# Editing a two-helix minibinder against molbindin

The starting design is a 72-residue minibinder that lays two helices across its target, the bacterial molybdate/tungstate-binding protein molbindin. All structures and outcomes here are computed, and none is an experimental result.

Target sequence: MNISARNLLSGKVTTVRKGAINSEVELSLDGGETIAAVITNASLEEMGIKEGMEAFALVKAPLVIIAKGNTGLKFSARNVLQGTVKKIAQGSVNAEISIQLQGSGIITSIITKGSVAAMALQEGDQVSAIFKASSVILAVKA

Starting binder: GEEEEARLRQLANAQENLRIVAIQHEDMAEDFQEGLASGSMSESEIEDLQEALEFQQEIMAEMEAMIEELAS

Co-folded model of the target and the binder:
């Protein structure tokens, strides 16, 4: 598994809500956070996803928006996770922002170095990571 | 009063975060256009950045609508 294990969030399936063609799956992380994912009913059946299973969530770093603090707003995007900037790894053009969640989970976002400077983003900042349920890739053990 | 102060804080927070997301979007859009012009991106990188840019626009539009509501 090489879709960046650094972005892999481990959790337990707590809710499966089956719709007409898609299902919403919720994972509980070890810090009490919930991640929502949307997959097709066919994928749900093929993967054998059920409540109580261990599952993993992947989100591609560019699809994670960073907001400062608690926005206090509700978005159509299902996932708004609060955390602390743990590390800012600056490259030549971009920066990887590692966000420590409440438990052991770490979520990574990629923004430009210019954005880091303009936001005055630094380690220790309280931030919100925002991403869609449809952007979550679910995985289970075979 | 307390209600007005809370509304003003929420408005200020929304305005600041709109500014923050707009900066992320503008910078990513510039990098995306430069990458397209140079031919330096794979098809999957192009798709990911397009999706990210569209999502940022959606979030900004939601923030703008909420700011208008809070300010009215």
């Amino acid at each position: 598994m090489n879709i960046s294990a650094r972005n892999l969030l481990s959790g337990k399936v707590t809710t499966v809500r089956k719709g007409a063609i898609n299902s919403e799956v919720e994972l509980s992380l070890d810090g009490g956070e919930t991640i929502a994912a949307v997959i097709t009913n066919a994928s749900l059946e093929e993967m054998g996803i059920k409540e109580g299973m261990e599952a993993f969530a992947l989100v591609k770093a560019p699809l994670v928006i960073i907001a400062k603090g608690n926005t206090g707003l509700k978005f159509s995007a299902r996932n708004v996770l609060q955390g602390t900037v743990k590390k800012i790894a600056q490259g030549s053009v971009n920066a990887e922002i590692s966000i420590q969640l409440q438990g052991s989970g770490i979520i990574t976002s990629i923004i430009t170095k210019g954005s880091v400077a303009a936001m005055a983003l630094q380690e220790g900042d309280q931030v919100s990571a925002i991403f869609k349920a449809s952007s979550v890739i679910l995985a289970v053990k075979a | 009063g307390e209600e007005e102060e809370a509304r003003l804080r929420q408005l200020a927070n929304a305005q600041e975060n709109l500014r923050i997301v707009a900066i992320q979007h503008e910078d990513m859009a510039e990098d995306f256009q430069e990458g397209l012009a140079s031919g330096s991106m794979s098809e999957s990188e192009i798709e990911d950045l397009q999706e990210a840019l569209e999502f940022q626009q959606e979030i900004m539009a939601e923030m703008e609508a909420m700011i208008e509501e809070l300010a009215s």

On binder helix 1, I20 and I23 rest against the target helix bearing S115, A118 and M119, while N17 and Q24 hydrogen bond to a strand's backbone. On helix 2, F55, I59 and M63 cover a greasy patch around target I65 and F75, flanked by salt bridges to target K60 and K132.

Each trial edits the template, the best design so far, and is compared with it.

## Trial 1: D31N+S44E

Binder D31 grazes target V93, N94 and T112, and S44 has no lasting contact. How does D31N+S44E change affinity?

Prediction: It probably raises it.

E44 forms salt bridges with target R6 and K60, while N31 stays marginal. The charge pairing is the likelier cause, though neither edit is tested alone. Both enter the template.

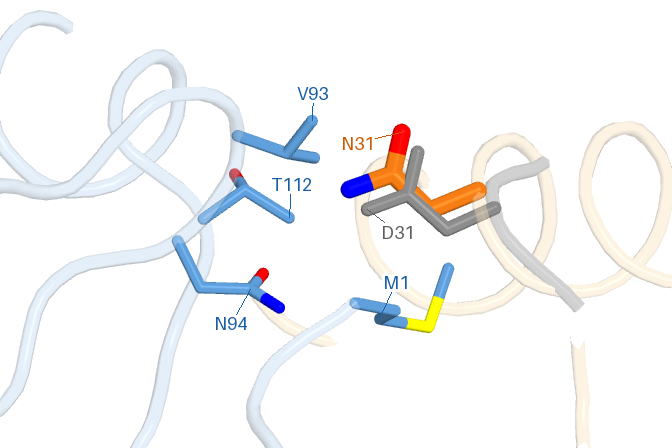
D31N beside target M1, V93, N94 and T112, with the old side chain gray, the new one orange and target residues blue. Only one of the repeated predictions is pictured each time, with dashes for its possible hydrogen bonds; the text goes by what most predictions agree on, which may be fewer bonds.

## Trial 2: E44R+L49H

Binder E44 pairs with target R6 and K60, and L49 leans on target I3. Would E44R+L49H hurt binding?

Prediction: Yes, it is expected to hurt badly.

R44 brings positive charge near target K60, while H49 still meets I3. Binder E51 loses its hydrogen bond to target S135, and A52 leaves target P62. Repulsion is a plausible cause, but the more polar histidine may contribute.

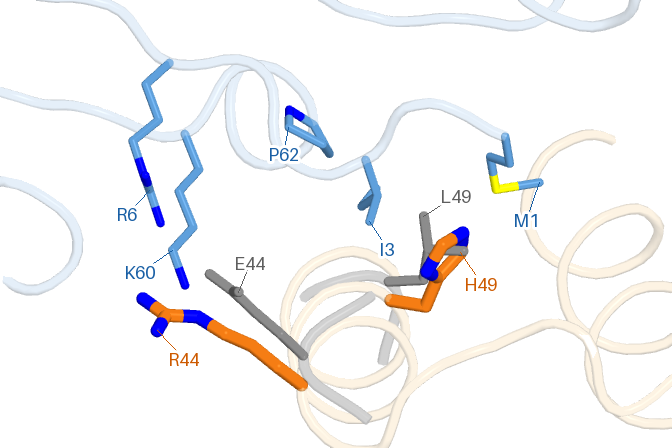
E44R+L49H with target M1, I3, R6, K60 and P62.

## Trial 3: D27G

Binder D27 sits against target T112 and hydrogen bonds to it and to S115. With D27G, how would the binder fare?

Prediction: Likely better than the template.

Glycine keeps only faint contact, but binder I23 gains a backbone hydrogen bond to target S115 and reaches M119, and binder N31 bonds to target N94. Removing a charge that is costly to bury may let the helix settle more snugly. D27G is carried forward.

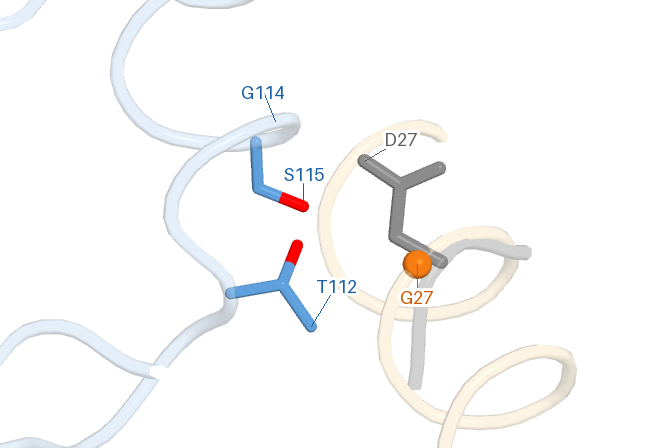
D27G with target T112, G114 and S115.

## Trial 4: D48G+A52G

Binder D48 lies along target K60 in a salt bridge, and A52 touches target P62. Does D48G+A52G send binding up, down or nowhere?

Prediction: Down, in the model.

Both glycines merely brush the target, and the salt bridge disappears. Lost contact and a floppier helix could each explain the drop, and the two edits cannot be separated. The template stays.

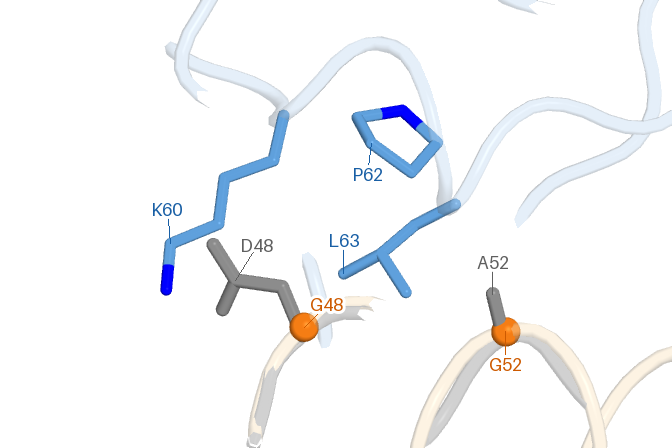
D48G+A52G with target K60, P62 and L63.

## Trial 5: M63L

Binder M63 rests on target F75. How does M63L compare with the template?

Prediction: It should fare about equally.

Leucine covers the same ring, and binder M66 also reaches it. Either hydrophobic side chain seems adequate, so the template keeps methionine.

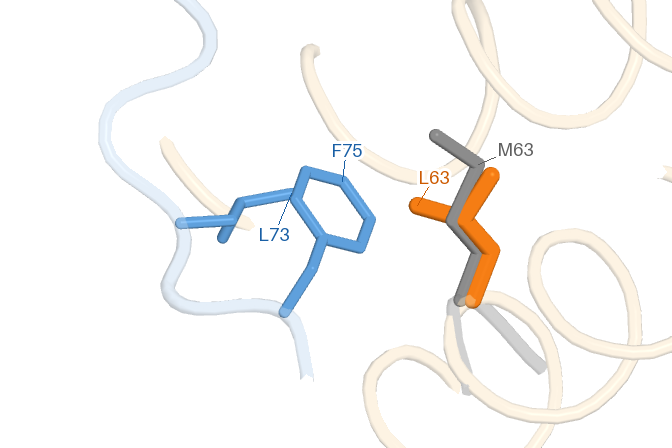
M63L with target L73 and F75.

## Trial 6: I23N

Binder I23 nestles against target S115, A118 and M119, with its backbone bonded to S115. What does I23N do to affinity?

Prediction: It probably lowers it.

Asparagine keeps the backbone bond and adds another to target S115, but gives up the packing. Binder Q24 also loses target M119. The polar contact apparently cannot replace the hydrophobic cover, and I23 stays.

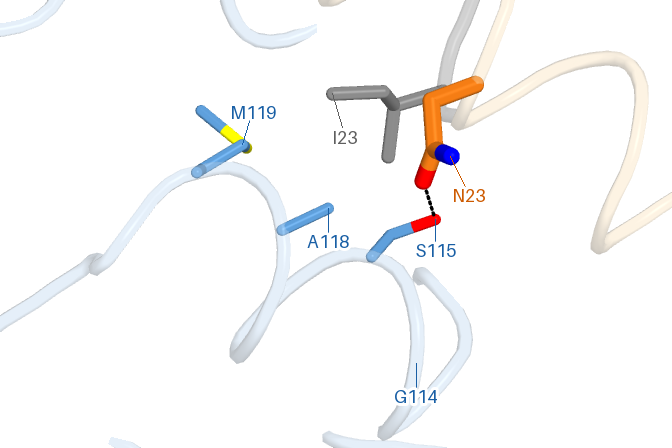
I23N with target G114, S115, A118 and M119.

## Trial 7: I20L+D48T

Binder I20 contacts target K68 and M119, and D48 pairs with target K60. Would I20L+D48T weaken the binder's hold?

Prediction: No, it likely has no real effect.

L20 keeps the same partners, while T48 trades the salt bridge for packing on target K60 and P62. Unless the edits offset each other, the charge at 48 looks dispensable. Neither is kept.

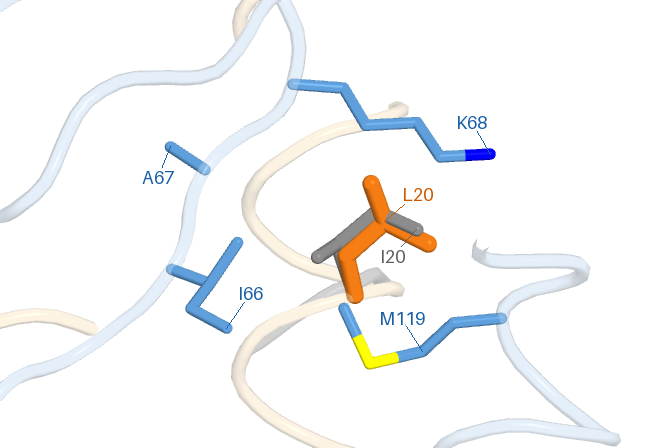
I20L with target I66, A67, K68 and M119.

## Trial 8: N13R

Binder N13 only skims target N70 and T71. How would a binder carrying N13R fare?

Prediction: Likely on par with the template.

Arginine hydrogen bonds to the backbone of target N70. Such a bond to a loop at the rim may be worth little more than the bond to water it replaces. The template is unchanged.

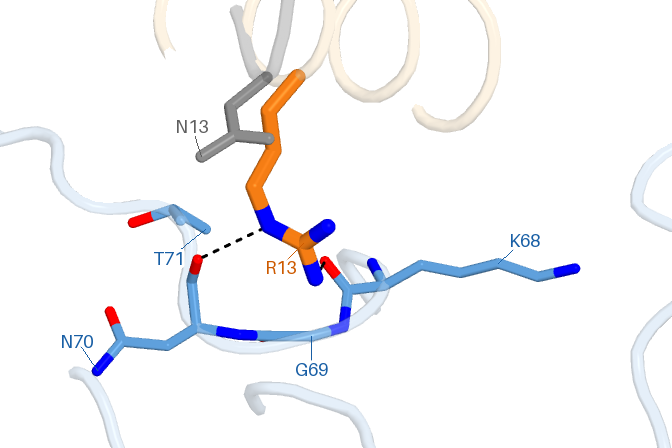
N13R with target K68, G69, N70 and T71.

## Trial 9: N13S+I59M

Binder N13 lies loosely by target N70 and T71, while I59 presses on target I65 and F75. Is binding up, down or flat with N13S+I59M?

Prediction: Flat, as modelled.

S13 bonds to the backbone of target T71, and M59 extends the packing to target I130. The added contacts bring no clear gain, perhaps because isoleucine already covers the patch well. Both edits are dropped.

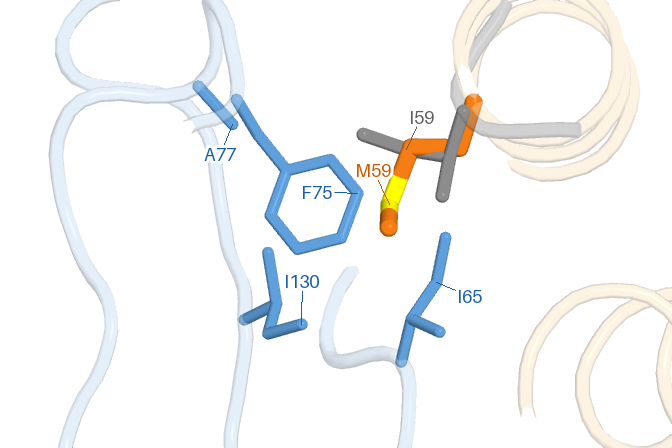
I59M with target I65, F75, A77 and I130.

## Trial 10: E51M

In the template, binder E51 leans on target L63. How does E51M measure up?

Prediction: It is expected to do about as well.

Methionine touches the same leucine, suggesting that the side chain's carbon portion matters more here than its charge. E51 stays.

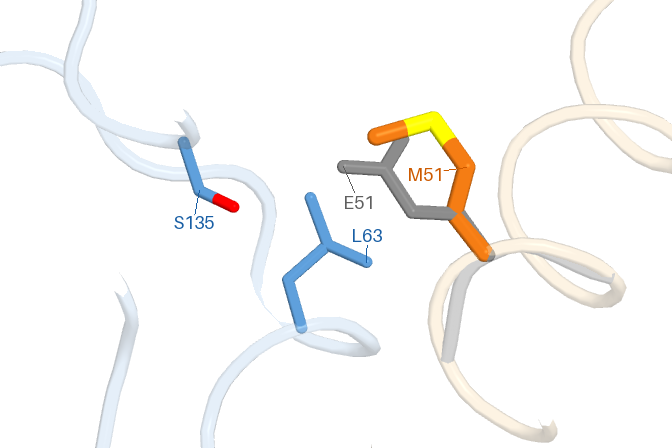
E51M with target L63 and S135.

## Trial 11: I23T+A52W

Binder I23 covers target S115, A118 and M119, and A52 sits against target P62. How does I23T+A52W change affinity?

Prediction: It probably lowers it sharply.

The model cannot place this variant reliably, so there are no contacts to interpret. Threonine offers less hydrophobic surface, and tryptophan may not fit where alanine does, but both explanations are guesses. The template stands.

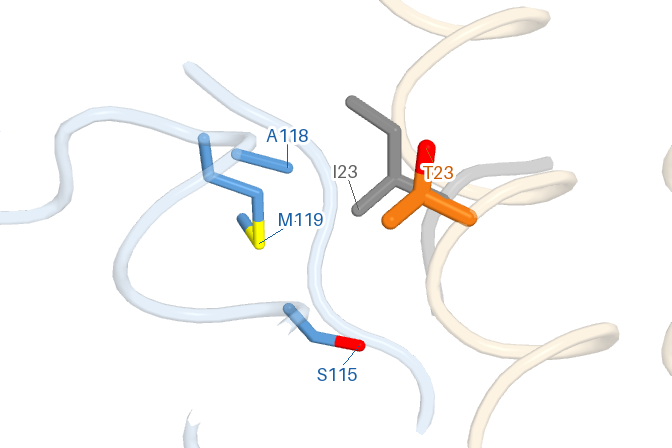
I23T with target S115, A118 and M119.

## Trial 12: E62A

Binder E62 lies against target F75 and S76, hydrogen bonding to the serine's side chain and backbone. Would E62A hurt binding?

Prediction: Yes, it is predicted to hurt.

Alanine still touches target F75 but cannot make those bonds. Binder A52, F55 and M63 lose contact with target P62, A77 and F75, respectively. The glutamate may therefore hold helix 2 in position, and it remains.

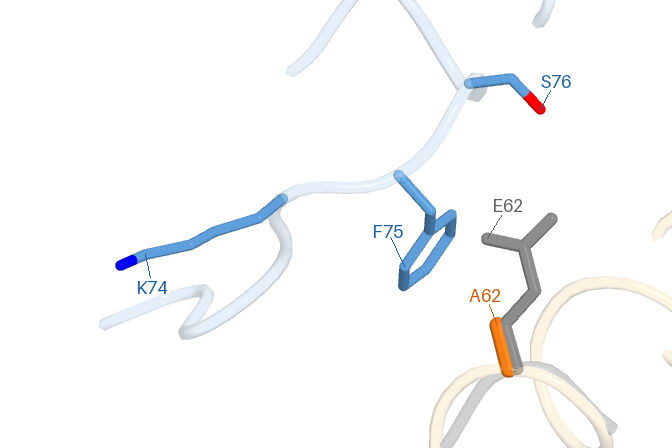
E62A with target K74, F75 and S76.

## Trial 13: I23N+Q24Y

Beside binder I23 and its patch of target helix, Q24 bonds to the backbone of target I66 and fits against I66, I111 and M119. How would the binder fare with I23N+Q24Y?

Prediction: Likely far worse than the template.

N23 bonds to target S115 but loses the packing and backbone bond. Y24 keeps a bond to I66 yet packs only against I111, and binder V21 leaves target I65. The drop exceeds that of I23N alone, suggesting that the ring crowds this site. Neither edit is kept.

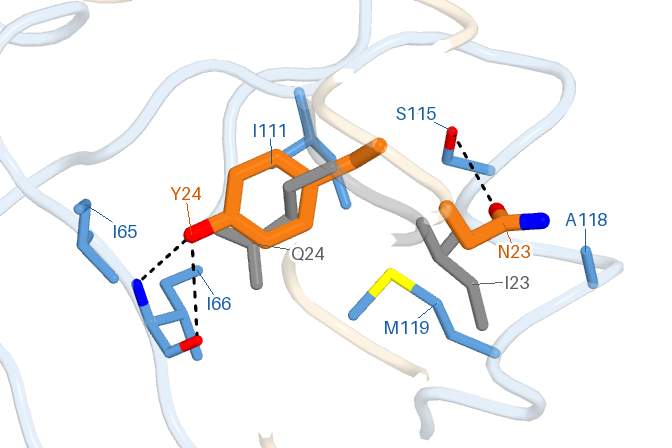
I23N+Q24Y with target I65, I66, I111, S115, A118 and M119.

## Trial 14: N17R+Q24K

Binder N17 touches target A67 and bonds to the backbone of K68, much as Q24 does with target I66. Does N17R+Q24K move binding up, down or not at all?

Prediction: Down, by a large computed margin.

No trustworthy binding arrangement emerges. Replacing both amides with long, positive side chains may break their grip on the strand, but neither edit can be singled out. The template holds.

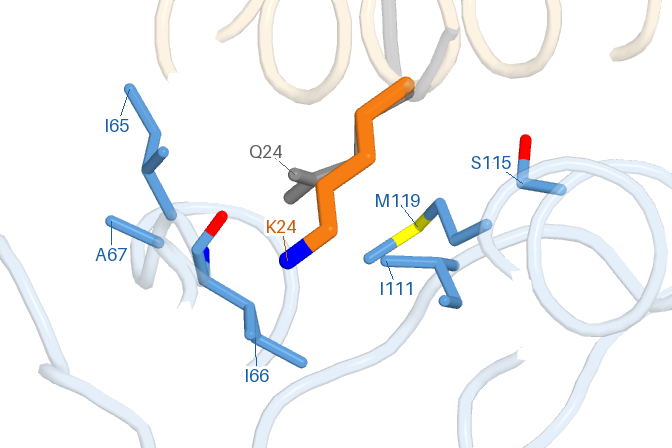
Q24K, overlaid on the template's pose, with target I65, I66, A67, I111, S115 and M119.

## Trial 15: N31S

Binder N31 hydrogen bonds to target N94. Briefly, how does N31S compare?

Prediction: It should perform about the same.

Serine loses the bond and only grazes its surroundings, so this peripheral link seems to contribute little. The template retains N31.

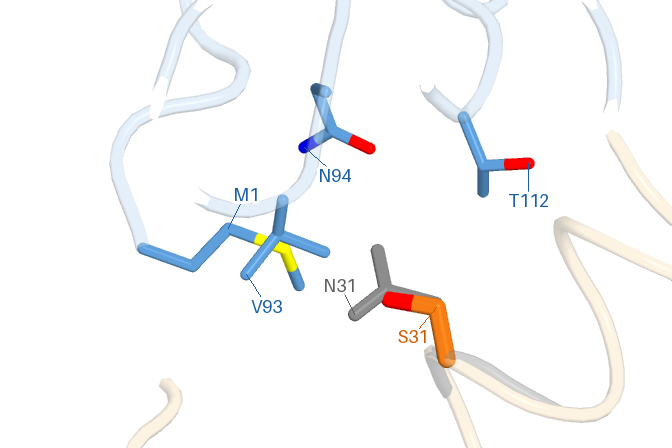
N31S with target M1, V93, N94 and T112.

## Trial 16: I20V+N31D

Binder I20 rests on target K68 and M119, and N31 bonds to target N94. What does I20V+N31D do to affinity?

Prediction: It probably leaves it unchanged.

Valine keeps both partners, while aspartate loses the bond. Tolerance of the original D31 hints that S44E drove the gain in trial 1, though the surrounding sequence now differs. Neither edit is adopted.

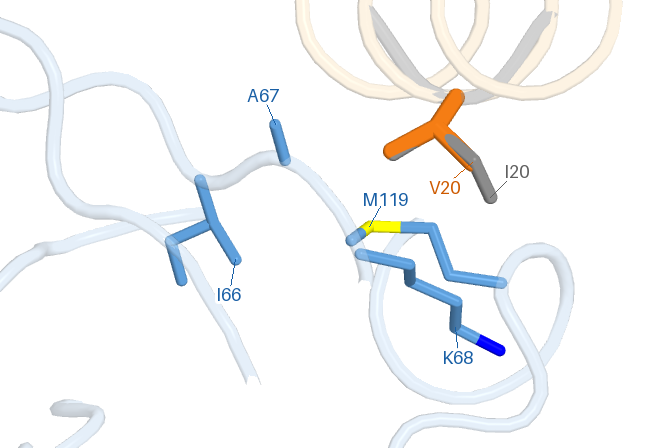
I20V with target I66, A67, K68 and M119.

## Trial 17: Q24W

Binder Q24 reaches the backbone of target I66 while tucked against I111 and M119. Would Q24W harm binding?

Prediction: Yes, the predicted harm is severe.

Tryptophan contacts target I65, I66 and I111 but loses the hydrogen bond. Binder V21 and I23 lose target I65 and M119, respectively. Tyrosine kept a bond here and that variant also fell far, so bulk probably matters as well as bonding. Q24 stays.

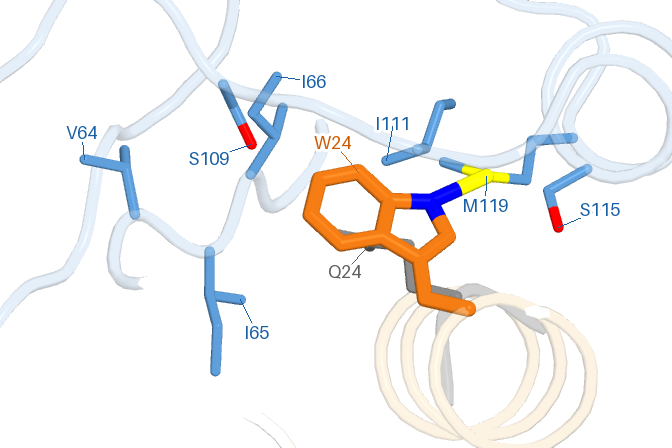
Q24W with target V64, I65, I66, S109, I111, S115 and M119.

## The best design

The best design is the trial 3 variant, carrying D27G+D31N+S44E. It is predicted to bind far better than the start, with a confidently modelled interface.

Final binder: GEEEEARLRQLANAQENLRIVAIQHEGMAENFQEGLASGSMSEEEIEDLQEALEFQQEIMAEMEAMIEELAS

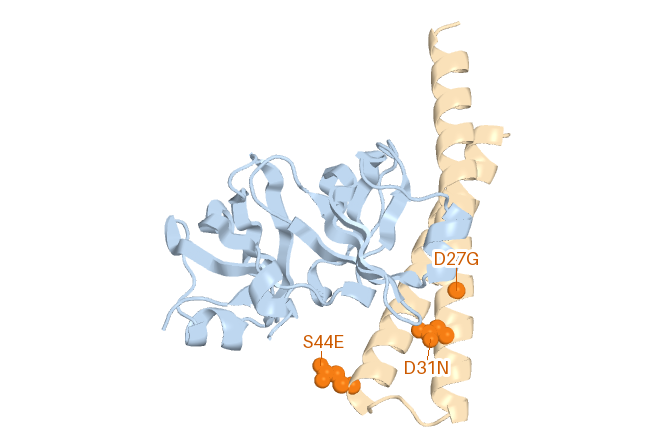
The final complex, with the target pale blue, the binder pale orange and side chains that differ from the start as orange spheres.

## What molbindin wants from a binder

On binder helix 1, the predictions favor a hydrophobic residue at 23 against target A118 and M119, and a slim glutamine at 24 that reaches the backbone of target I66. Glycine is preferred to aspartate at 27, despite making fewer hydrogen bonds. Isoleucine, leucine and valine all appear acceptable at 20, and N17 is prudent to keep, though never changed alone.

On helix 2, they favor glutamate at 62 for target S76 and, less certainly, an acid at 44 near target K60 and alanine at 52 against target P62. Binder F55, which is never varied, joins 59 and 63 in covering the patch around target I65 and F75, where modest hydrophobic swaps are tolerated. Positions 13, 31 and 51 look permissive.

The predictions argue against a polar residue at 23, a large ring at 24 and alanine at 62. Evidence from paired edits also warns against positive charge at 17, 24 or 44, tryptophan at 52, and glycines at both 48 and 52.